# Fitting a minibinder to a TetR regulatory protein

An aspartate sits among leucine, valine and glycine residues on a helical face of the target, a TetR regulatory protein from Frankiaceae. It places a negative charge in the middle of a largely nonpolar surface, across which a 71-residue minibinder laid its second and third helices.

Target sequence: MGRPPGFDRREVLAAVEREFRKNGFDGTSLDDISAATGLGRGSLYAAFGDKHALFLAALGDYCDQDEASGAAALAGPDETAMRRLRAYFVDSVDRQLNDPEQLACMASRFTVELAGRDQDATARLRQGFEAQRAALAGCLRAAQRNGDLDPAADPVTLATLLVVDFRGIGSLIGIGVDRAELVALVDAALAGLPVPPLSAAASSPPGHVLDRPS

Starting binder sequence: MSESLERLRRFLDRVRRASRRSGRRGSRLFLHALAIYFNLVEFYEEFGLSEEEFERLVDAFIEFVERIMRR

That aspartate is Asp165. Every target residue named here is numbered above 100, and all lower numbers belong to the binder. Each step made one or two substitutions in the running best, and these were carried forward only if they improved on it. All structures and changes in binding came from computation, not from measurement.

## Step 1. Position 67

Arginine 67 was changed to leucine. In the binder's third helix, the arginine had hydrogen-bonded to the backbone of the target's Gly192 and rested against Gly192, Leu193 and Pro194. With this substitution applied, binding was predicted to go down, and the starting design stayed.

The variant could not be placed reliably on the target. Leucine is shorter and its side chain cannot donate a hydrogen bond, so an anchor was probably lost.

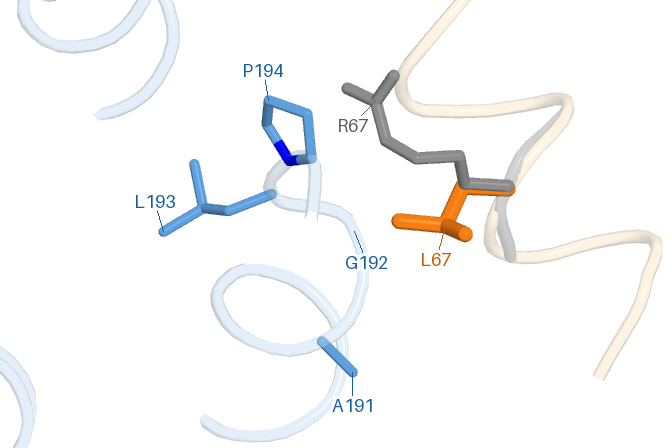
Arginine 67 (old side chain, gray) to leucine (new, orange), laid onto the earlier design's pose beside target Gly192, Leu193 and Pro194 (blue). Here and below, any dashes link polar atoms that lie close in one sampled model; the text counts only contacts that most of the models share.

## Step 2. Positions 36 and 40

Two substitutions fell in the second helix: isoleucine 36 to threonine and leucine 40 to isoleucine. Ile36 had lain against Asp165, while Leu40 had only grazed Val164. The mutant was expected to bind more avidly than the starting design, and it became the running best.

Thr36 hydrogen-bonded to Asp165, and both new residues packed against Val164. A hydroxyl plausibly suited the carboxylate better than a hydrocarbon had, though either substitution could have supplied the gain.

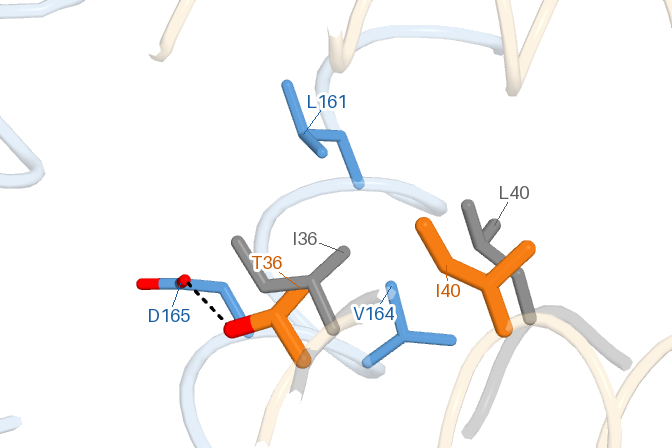
Isoleucine 36 to threonine and leucine 40 to isoleucine, with target Leu161, Val164 and Asp165.

## Step 3. Positions 35 and 57

Alanine 35 went to glycine and leucine 57 to tyrosine. Ala35 had sat against Gly168, and Leu57, in the third helix, against Thr160 and Leu161. The prediction flagged this pair as probably far looser than the running best, and it was dropped.

No dependable bound arrangement emerged. Glycine may have weakened the helix and left a gap, or tyrosine may have been too bulky.

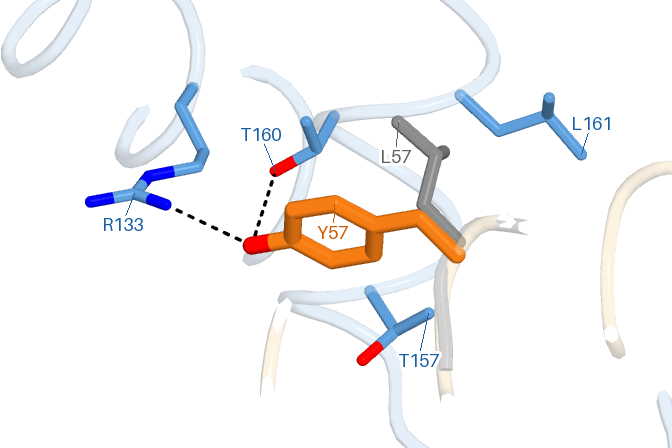
Leucine 57 to tyrosine, with target Arg133, Thr157, Thr160 and Leu161.

## Step 4. Positions 47 and 64

This step changed phenylalanine 47 to lysine and phenylalanine 64 to tryptophan. Phe47 had nestled among Thr111, Leu125, Arg126 and Phe129, while Phe64 had covered Leu161, Asp165, Ala189 and Gly192. In a word, predicted binding was worse, and neither was kept.

Lys47 made a backbone hydrogen bond with Arg126 but packed only against Thr111. Trp64 retained its neighbors and bonded to the Ala189 backbone, while the binder's Ile68 lost Ala188. Reduced nonpolar packing at 47 was a plausible cause, although the larger ring at 64 may have contributed.

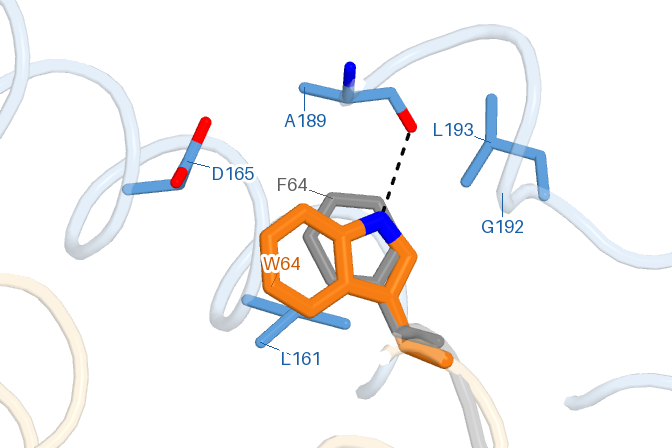
Phenylalanine 64 to tryptophan, with target Leu161, Asp165, Ala189 and Gly192.

## Step 5. Positions 43 and 67

Phenylalanine 43 was changed to methionine and arginine 67 to lysine. The ring had touched Phe129, Val163, Val164 and Arg167, and the arginine had held Gly192 through Pro194. According to the prediction, the variant bound far worse than the running best, which stood.

Met43 kept only Phe129 and Val164. Lys67 touched Gly192 but bonded to the Ala191 backbone instead. The binder's His32 and Thr36 lost their hydrogen bonds to Asp165, and Arg71 left Ala191, suggesting a disturbance that spread across the interface.

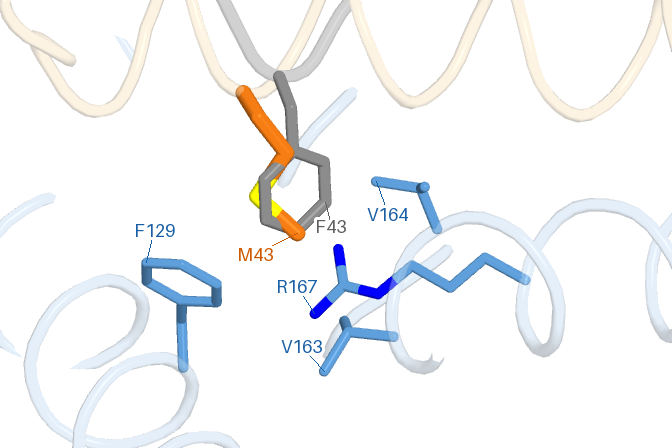
Phenylalanine 43 to methionine, with target Phe129, Val163, Val164 and Arg167.

## Step 6. Position 68

Isoleucine 68, which had rested on Ala188 and Gly192 near the end of the third helix, was changed to tyrosine. Once this was applied, computed binding fell steeply, so isoleucine stayed.

Tyr68 touched only Ala188. Despite a new salt bridge from the binder's Glu53 to Arg133, His32 lost its packing on Asp165 and bonded to that residue's backbone in place of its side chain. The long ring probably fitted poorly against such small target residues and shifted the binder.

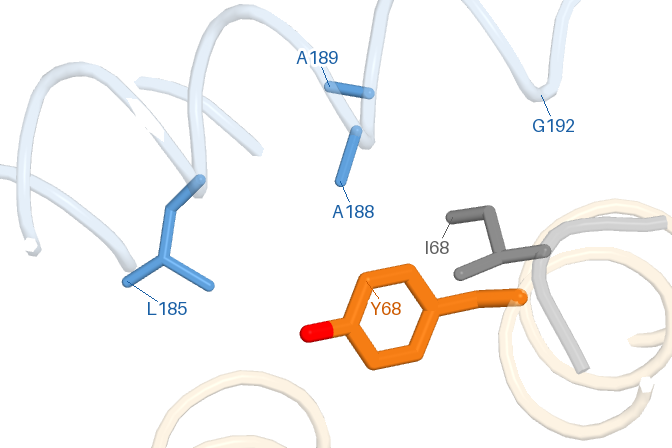
Isoleucine 68 to tyrosine, with target Leu185, Ala188, Ala189 and Gly192.

## Step 7. Position 36

Threonine 36 went to histidine. The threonine had touched Val164 and Asp165 and hydrogen-bonded to the latter. The mutant was expected to bind less avidly than the running best and was set aside.

His36 made the same contacts, hydrogen bond included, so they did not explain the loss. A smaller side chain may simply have fitted more comfortably.

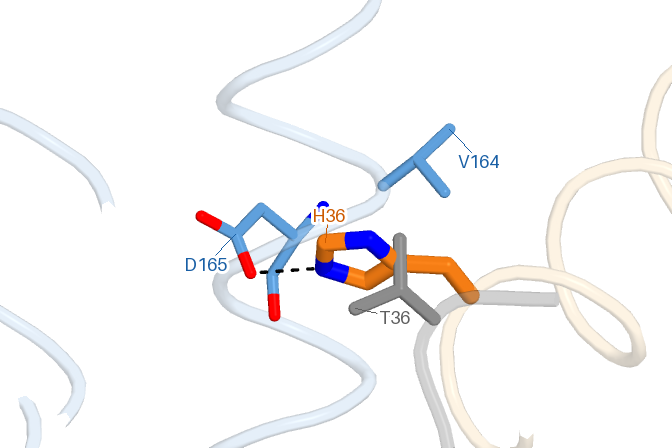
Threonine 36 to histidine, with target Val164 and Asp165.

## Step 8. Positions 28 and 60

The substitutions were arginine 28 to histidine and alanine 60 to threonine. Arg28, in the second helix, had leaned on Glu181 and Leu185, while Ala60 had brushed Thr157 and Leu161. Modelling flagged the pair as probably looser, leaving the running best unchanged.

His28 met Val177 instead, and Thr60 packed against Thr157. The binder's His32 gained contacts with Gly168 and the Asp165 backbone, but Arg71 lost Ala191. Giving up Glu181 and Leu185 may have outweighed the additions.

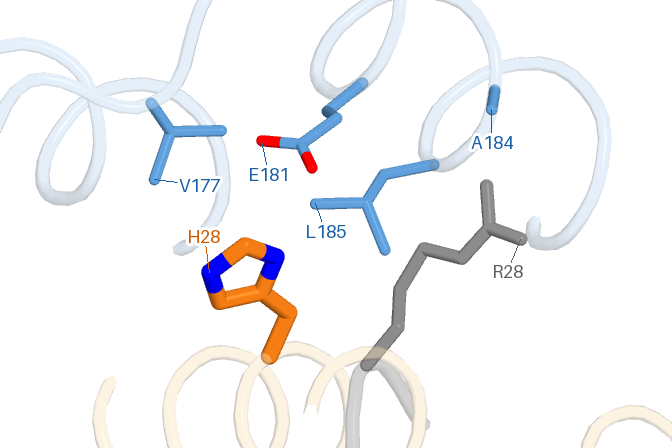
Arginine 28 to histidine, with target Val177, Glu181 and Leu185.

## Step 9. Positions 43 and 61

Phenylalanine 43 to methionine was paired with phenylalanine 61 to proline. Phe43 had spanned Phe129, Val163, Val164 and Arg167, and Phe61 had lain on Leu161. Put briefly, predicted binding was far worse, and both were discarded.

The complex was too uncertain for contacts to be read. Proline lacks the backbone hydrogen that a helix needs and may have distorted the third helix, though the methionine could have shared the blame.

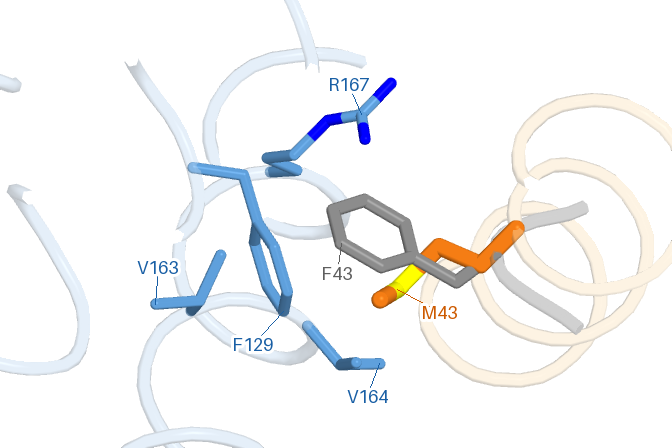
Phenylalanine 43 to methionine, beside target Phe129, Val163, Val164 and Arg167.

## Step 10. Positions 56 and 68

Arginine 56 was changed to glutamine and isoleucine 68 to tyrosine. Arg56 had only skimmed Asp154 and Thr157, whereas Ile68 had packed against Ala188 and Gly192. By the prediction, this variant bound far worse than the running best and was not kept.

Gln56 remained peripheral, Tyr68 again lost Gly192, and His32 again lost its bond to the Asp165 side chain. Since tyrosine alone had done similar harm in step 6, it was the likelier cause.

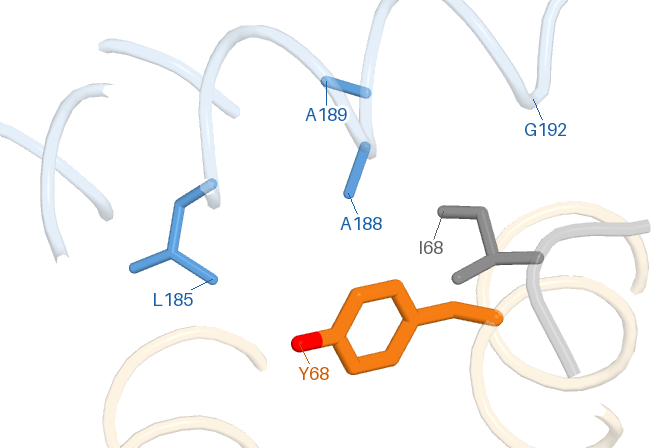
Isoleucine 68 to tyrosine, beside target Leu185, Ala188, Ala189 and Gly192.

## Step 11. Positions 28 and 70

Arginine 28 went to threonine and arginine 70 to alanine. Arg28 had lain against Glu181 and Leu185, while Arg70 had no lasting partner on the target. With both applied, predicted binding went up, making this the running best.

Thr28 kept both neighbors and hydrogen-bonded to Glu181, and His32 gained Gly168 and a bond to the Asp165 backbone. Ala70 stayed out of the interface. The short threonine may have let the helix settle better, but its effect was not separated from the alanine's.

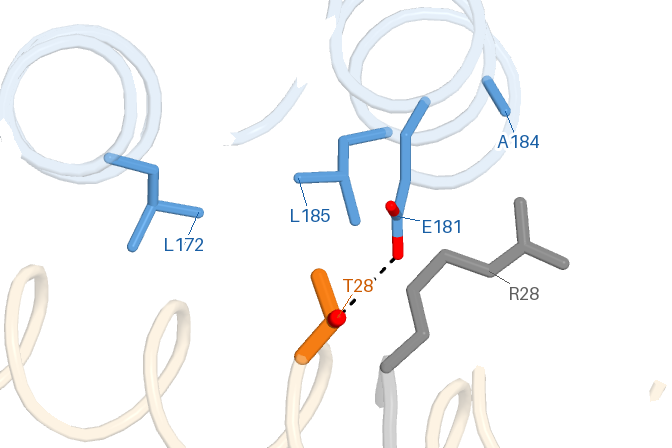
Arginine 28 to threonine, with target Leu172, Glu181 and Leu185.

## Step 12. Positions 48 and 61

This step changed glycine 48 to lysine and phenylalanine 61 to leucine. Gly48, in the loop between the binding helices, had scarcely reached Arg126, and Phe61 had rested on Leu161. The mutant was expected to bind far less avidly than the running best and was dropped.

Lys48 found no steady partner and Leu61 still touched Leu161, but His32 lost the contacts it had just gained. The loop may have needed glycine's flexibility, or the ring at 61 may have braced the helices.

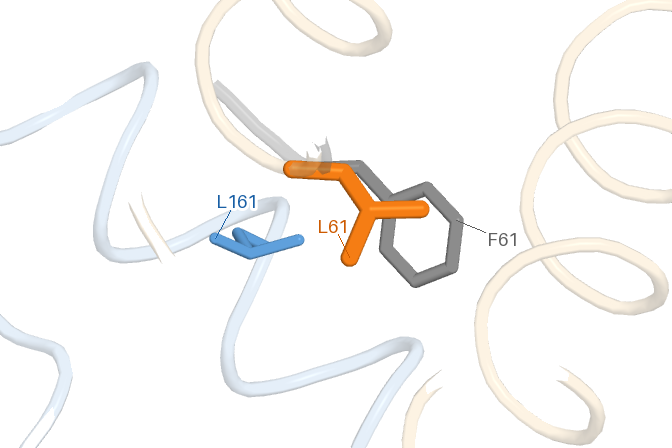
Phenylalanine 61 to leucine, with target Leu161.

## Step 13. Positions 39 and 43

Asparagine 39 was changed to glutamine and, one helical turn along, phenylalanine 43 to leucine. Both had touched Val164 and Arg167, and Phe43 had also reached Phe129 and Val163. The prediction flagged the pair as probably tighter than the running best, and both were carried forward.

Gln39 kept the same partners, Leu43 touched only Phe129, and His32 lost Gly168, so the contacts did not explain the gain. Perhaps a longer residue at 39 and a smaller one at 43 shared the space better.

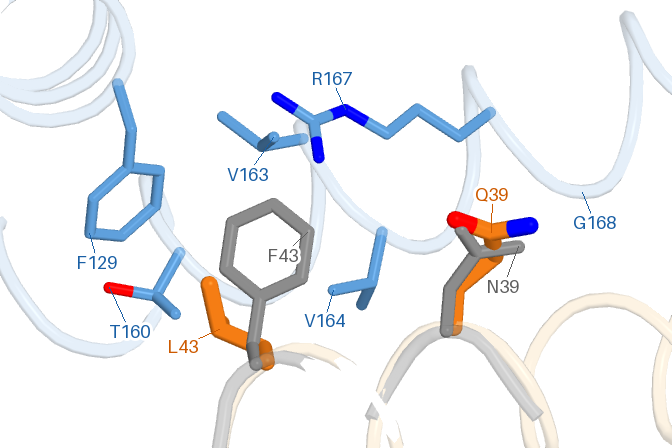
Asparagine 39 to glutamine and phenylalanine 43 to leucine, with target Phe129, Val164 and Arg167.

## Step 14. Positions 57 and 67

Leucine 57 went to phenylalanine and arginine 67 to glutamate. Leu57 had covered Thr160 and Leu161, and Arg67 had lain along Gly192 and Pro194. The short verdict on computed binding was far worse, so the running best held.

No trustworthy placement was found. An aromatic ring may have crowded position 57, as suspected in step 3, and glutamate would be a poor partner for backbone carbonyls at the end of a target helix.

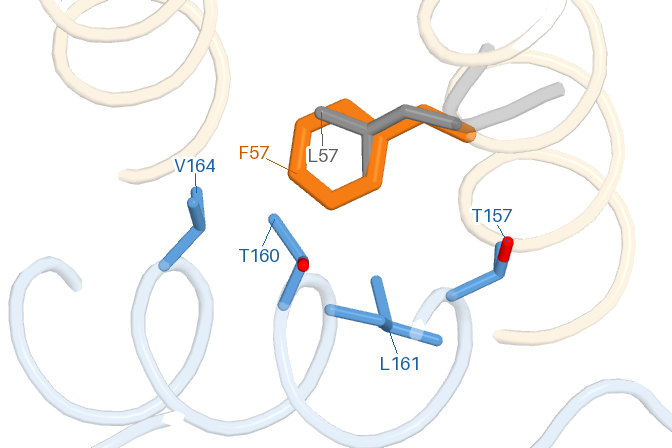
Leucine 57 to phenylalanine, with target Thr157, Thr160, Leu161 and Val164.

## Step 15. Positions 42 and 64

The substitutions were glutamate 42 to tryptophan and phenylalanine 64 to lysine. Glu42 had grazed Thr111 and Val112, while Phe64 had touched Leu161, Asp165, Ala189 and Gly192. According to the prediction, the variant bound about as well as the running best, which stayed.

Trp42 packed against Thr111 and Ala115. Lys64 kept the nonpolar neighbors and formed a salt bridge with Asp165, while His32 lost its hydrogen bond there. Gains and losses may have cancelled.

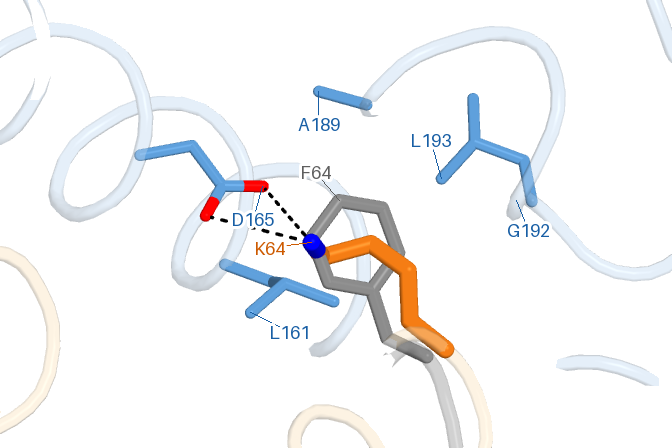
Phenylalanine 64 to lysine, with target Leu161, Asp165, Ala189 and Gly192.

## Step 16. Positions 57 and 64

Leucine 57 was changed to valine and phenylalanine 64 to leucine. Both had touched Leu161, with Leu57 also on Thr160 and Phe64 on Asp165, Ala189 and Gly192. With these applied, predicted binding stayed roughly flat, and neither was adopted.

Val57 lost Leu161 and Leu64 lost Asp165, while the binder's Arg56 gained a hydrogen bond to Thr157. Smaller aliphatic residues apparently sufficed at both positions.

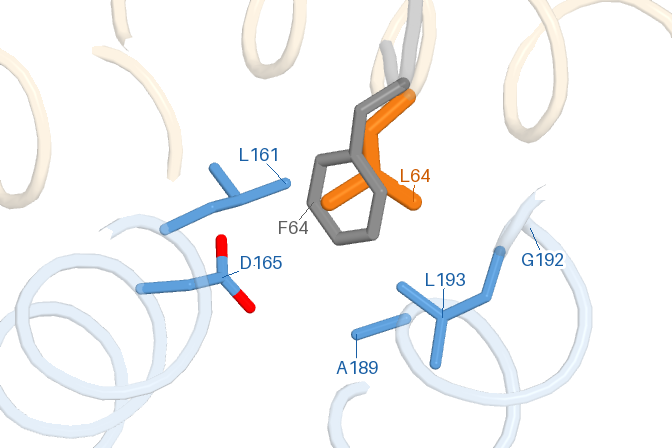
Phenylalanine 64 to leucine, with target Leu161, Asp165, Ala189 and Gly192.

## Step 17. Position 64

Phenylalanine 64 alone went to glutamine. Its ring had lain against charged Asp165 as well as Leu161, Ala189 and Gly192. The mutant was expected to bind more avidly than the running best and replaced it.

Gln64 still packed against Leu161 and Gly192, and it hydrogen-bonded to both Asp165 and the Ala189 backbone. His32 lost its bond to Asp165, and Thr36 its packing there. Tryptophan and lysine had each bonded to just one of these partners, so bridging both probably gave the amide its advantage.

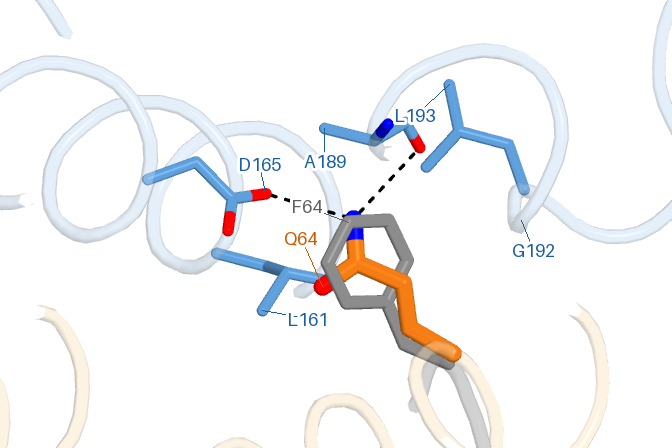
Phenylalanine 64 to glutamine, with target Leu161, Asp165, Ala189 and Gly192.

## Step 18. Position 47

Phenylalanine 47 was changed to leucine. At the end of the second helix, it had touched Thr111, Leu125, Arg126 and Phe129, with a backbone hydrogen bond to Arg126. In a word, the predicted effect was neutral, and phenylalanine stayed.

Leu47 kept Thr111, Leu125 and the backbone bond, which suggested that a nonpolar side chain could serve here without being aromatic.

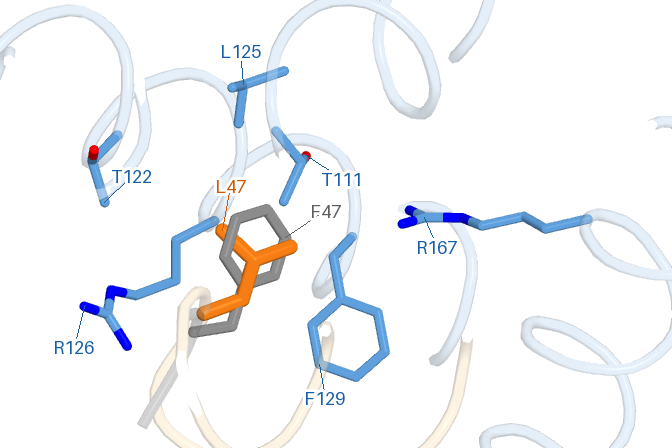
Phenylalanine 47 to leucine, with target Thr111, Leu125, Arg126 and Phe129.

## The final design

The best design overall came from step 17 and was predicted to bind far better than the start, with a confidently modelled interface. Its new residues were Thr28, Thr36, Gln39, Ile40, Leu43, Gln64 and Ala70.

Final binder sequence: MSESLERLRRFLDRVRRASRRSGRRGSTLFLHALATYFQIVELYEEFGLSEEEFERLVDAFIEQVERIMAR

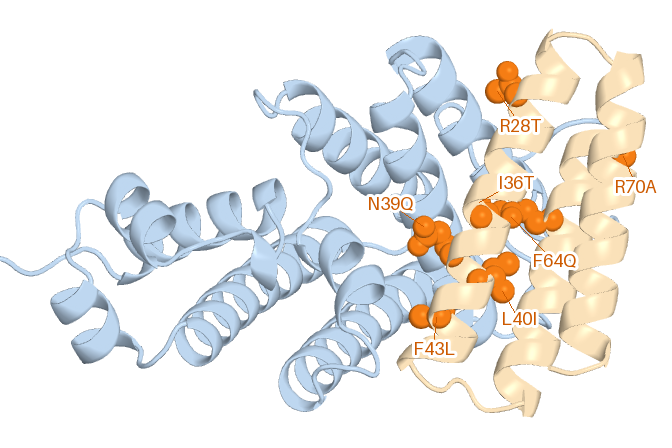
The whole final complex, with the target pale blue, the binder pale orange and side chains that differ from the start as orange spheres.

## What this target wants from a binder

The predictions favored neutral hydrogen-bonding side chains facing the target's Asp165 and Glu181. The clearest case was glutamine at binder position 64, linking Asp165 to the Ala189 backbone. Threonines at 36 and 28 fitted the same idea, although each arrived with a second substitution.

Around these, the favored designs kept modestly sized nonpolar residues: Ala35 on Gly168, Ile40 on Val164, Leu43 on Phe129, Leu57 on Thr160 and Leu161, and Ile68 on Ala188. Gln39 lay along Val164 and Arg167, Phe61 covered Leu161, and position 47 accepted phenylalanine or leucine. Arg67 held the helix end at Gly192, and every variant replacing it fared worse.

The predictions argued directly against leucine at 67, tyrosine at 68 and histidine at 36. Less certainly, because these came in pairs, they disfavored aromatic rings at 57, methionine at 43, lysine at 47 or 48, histidine at 28, glycine at 35, and proline or leucine at 61. Added contacts did not reliably improve predicted binding, which seemed to depend more on matching each side chain's size and polarity to the patch it faced.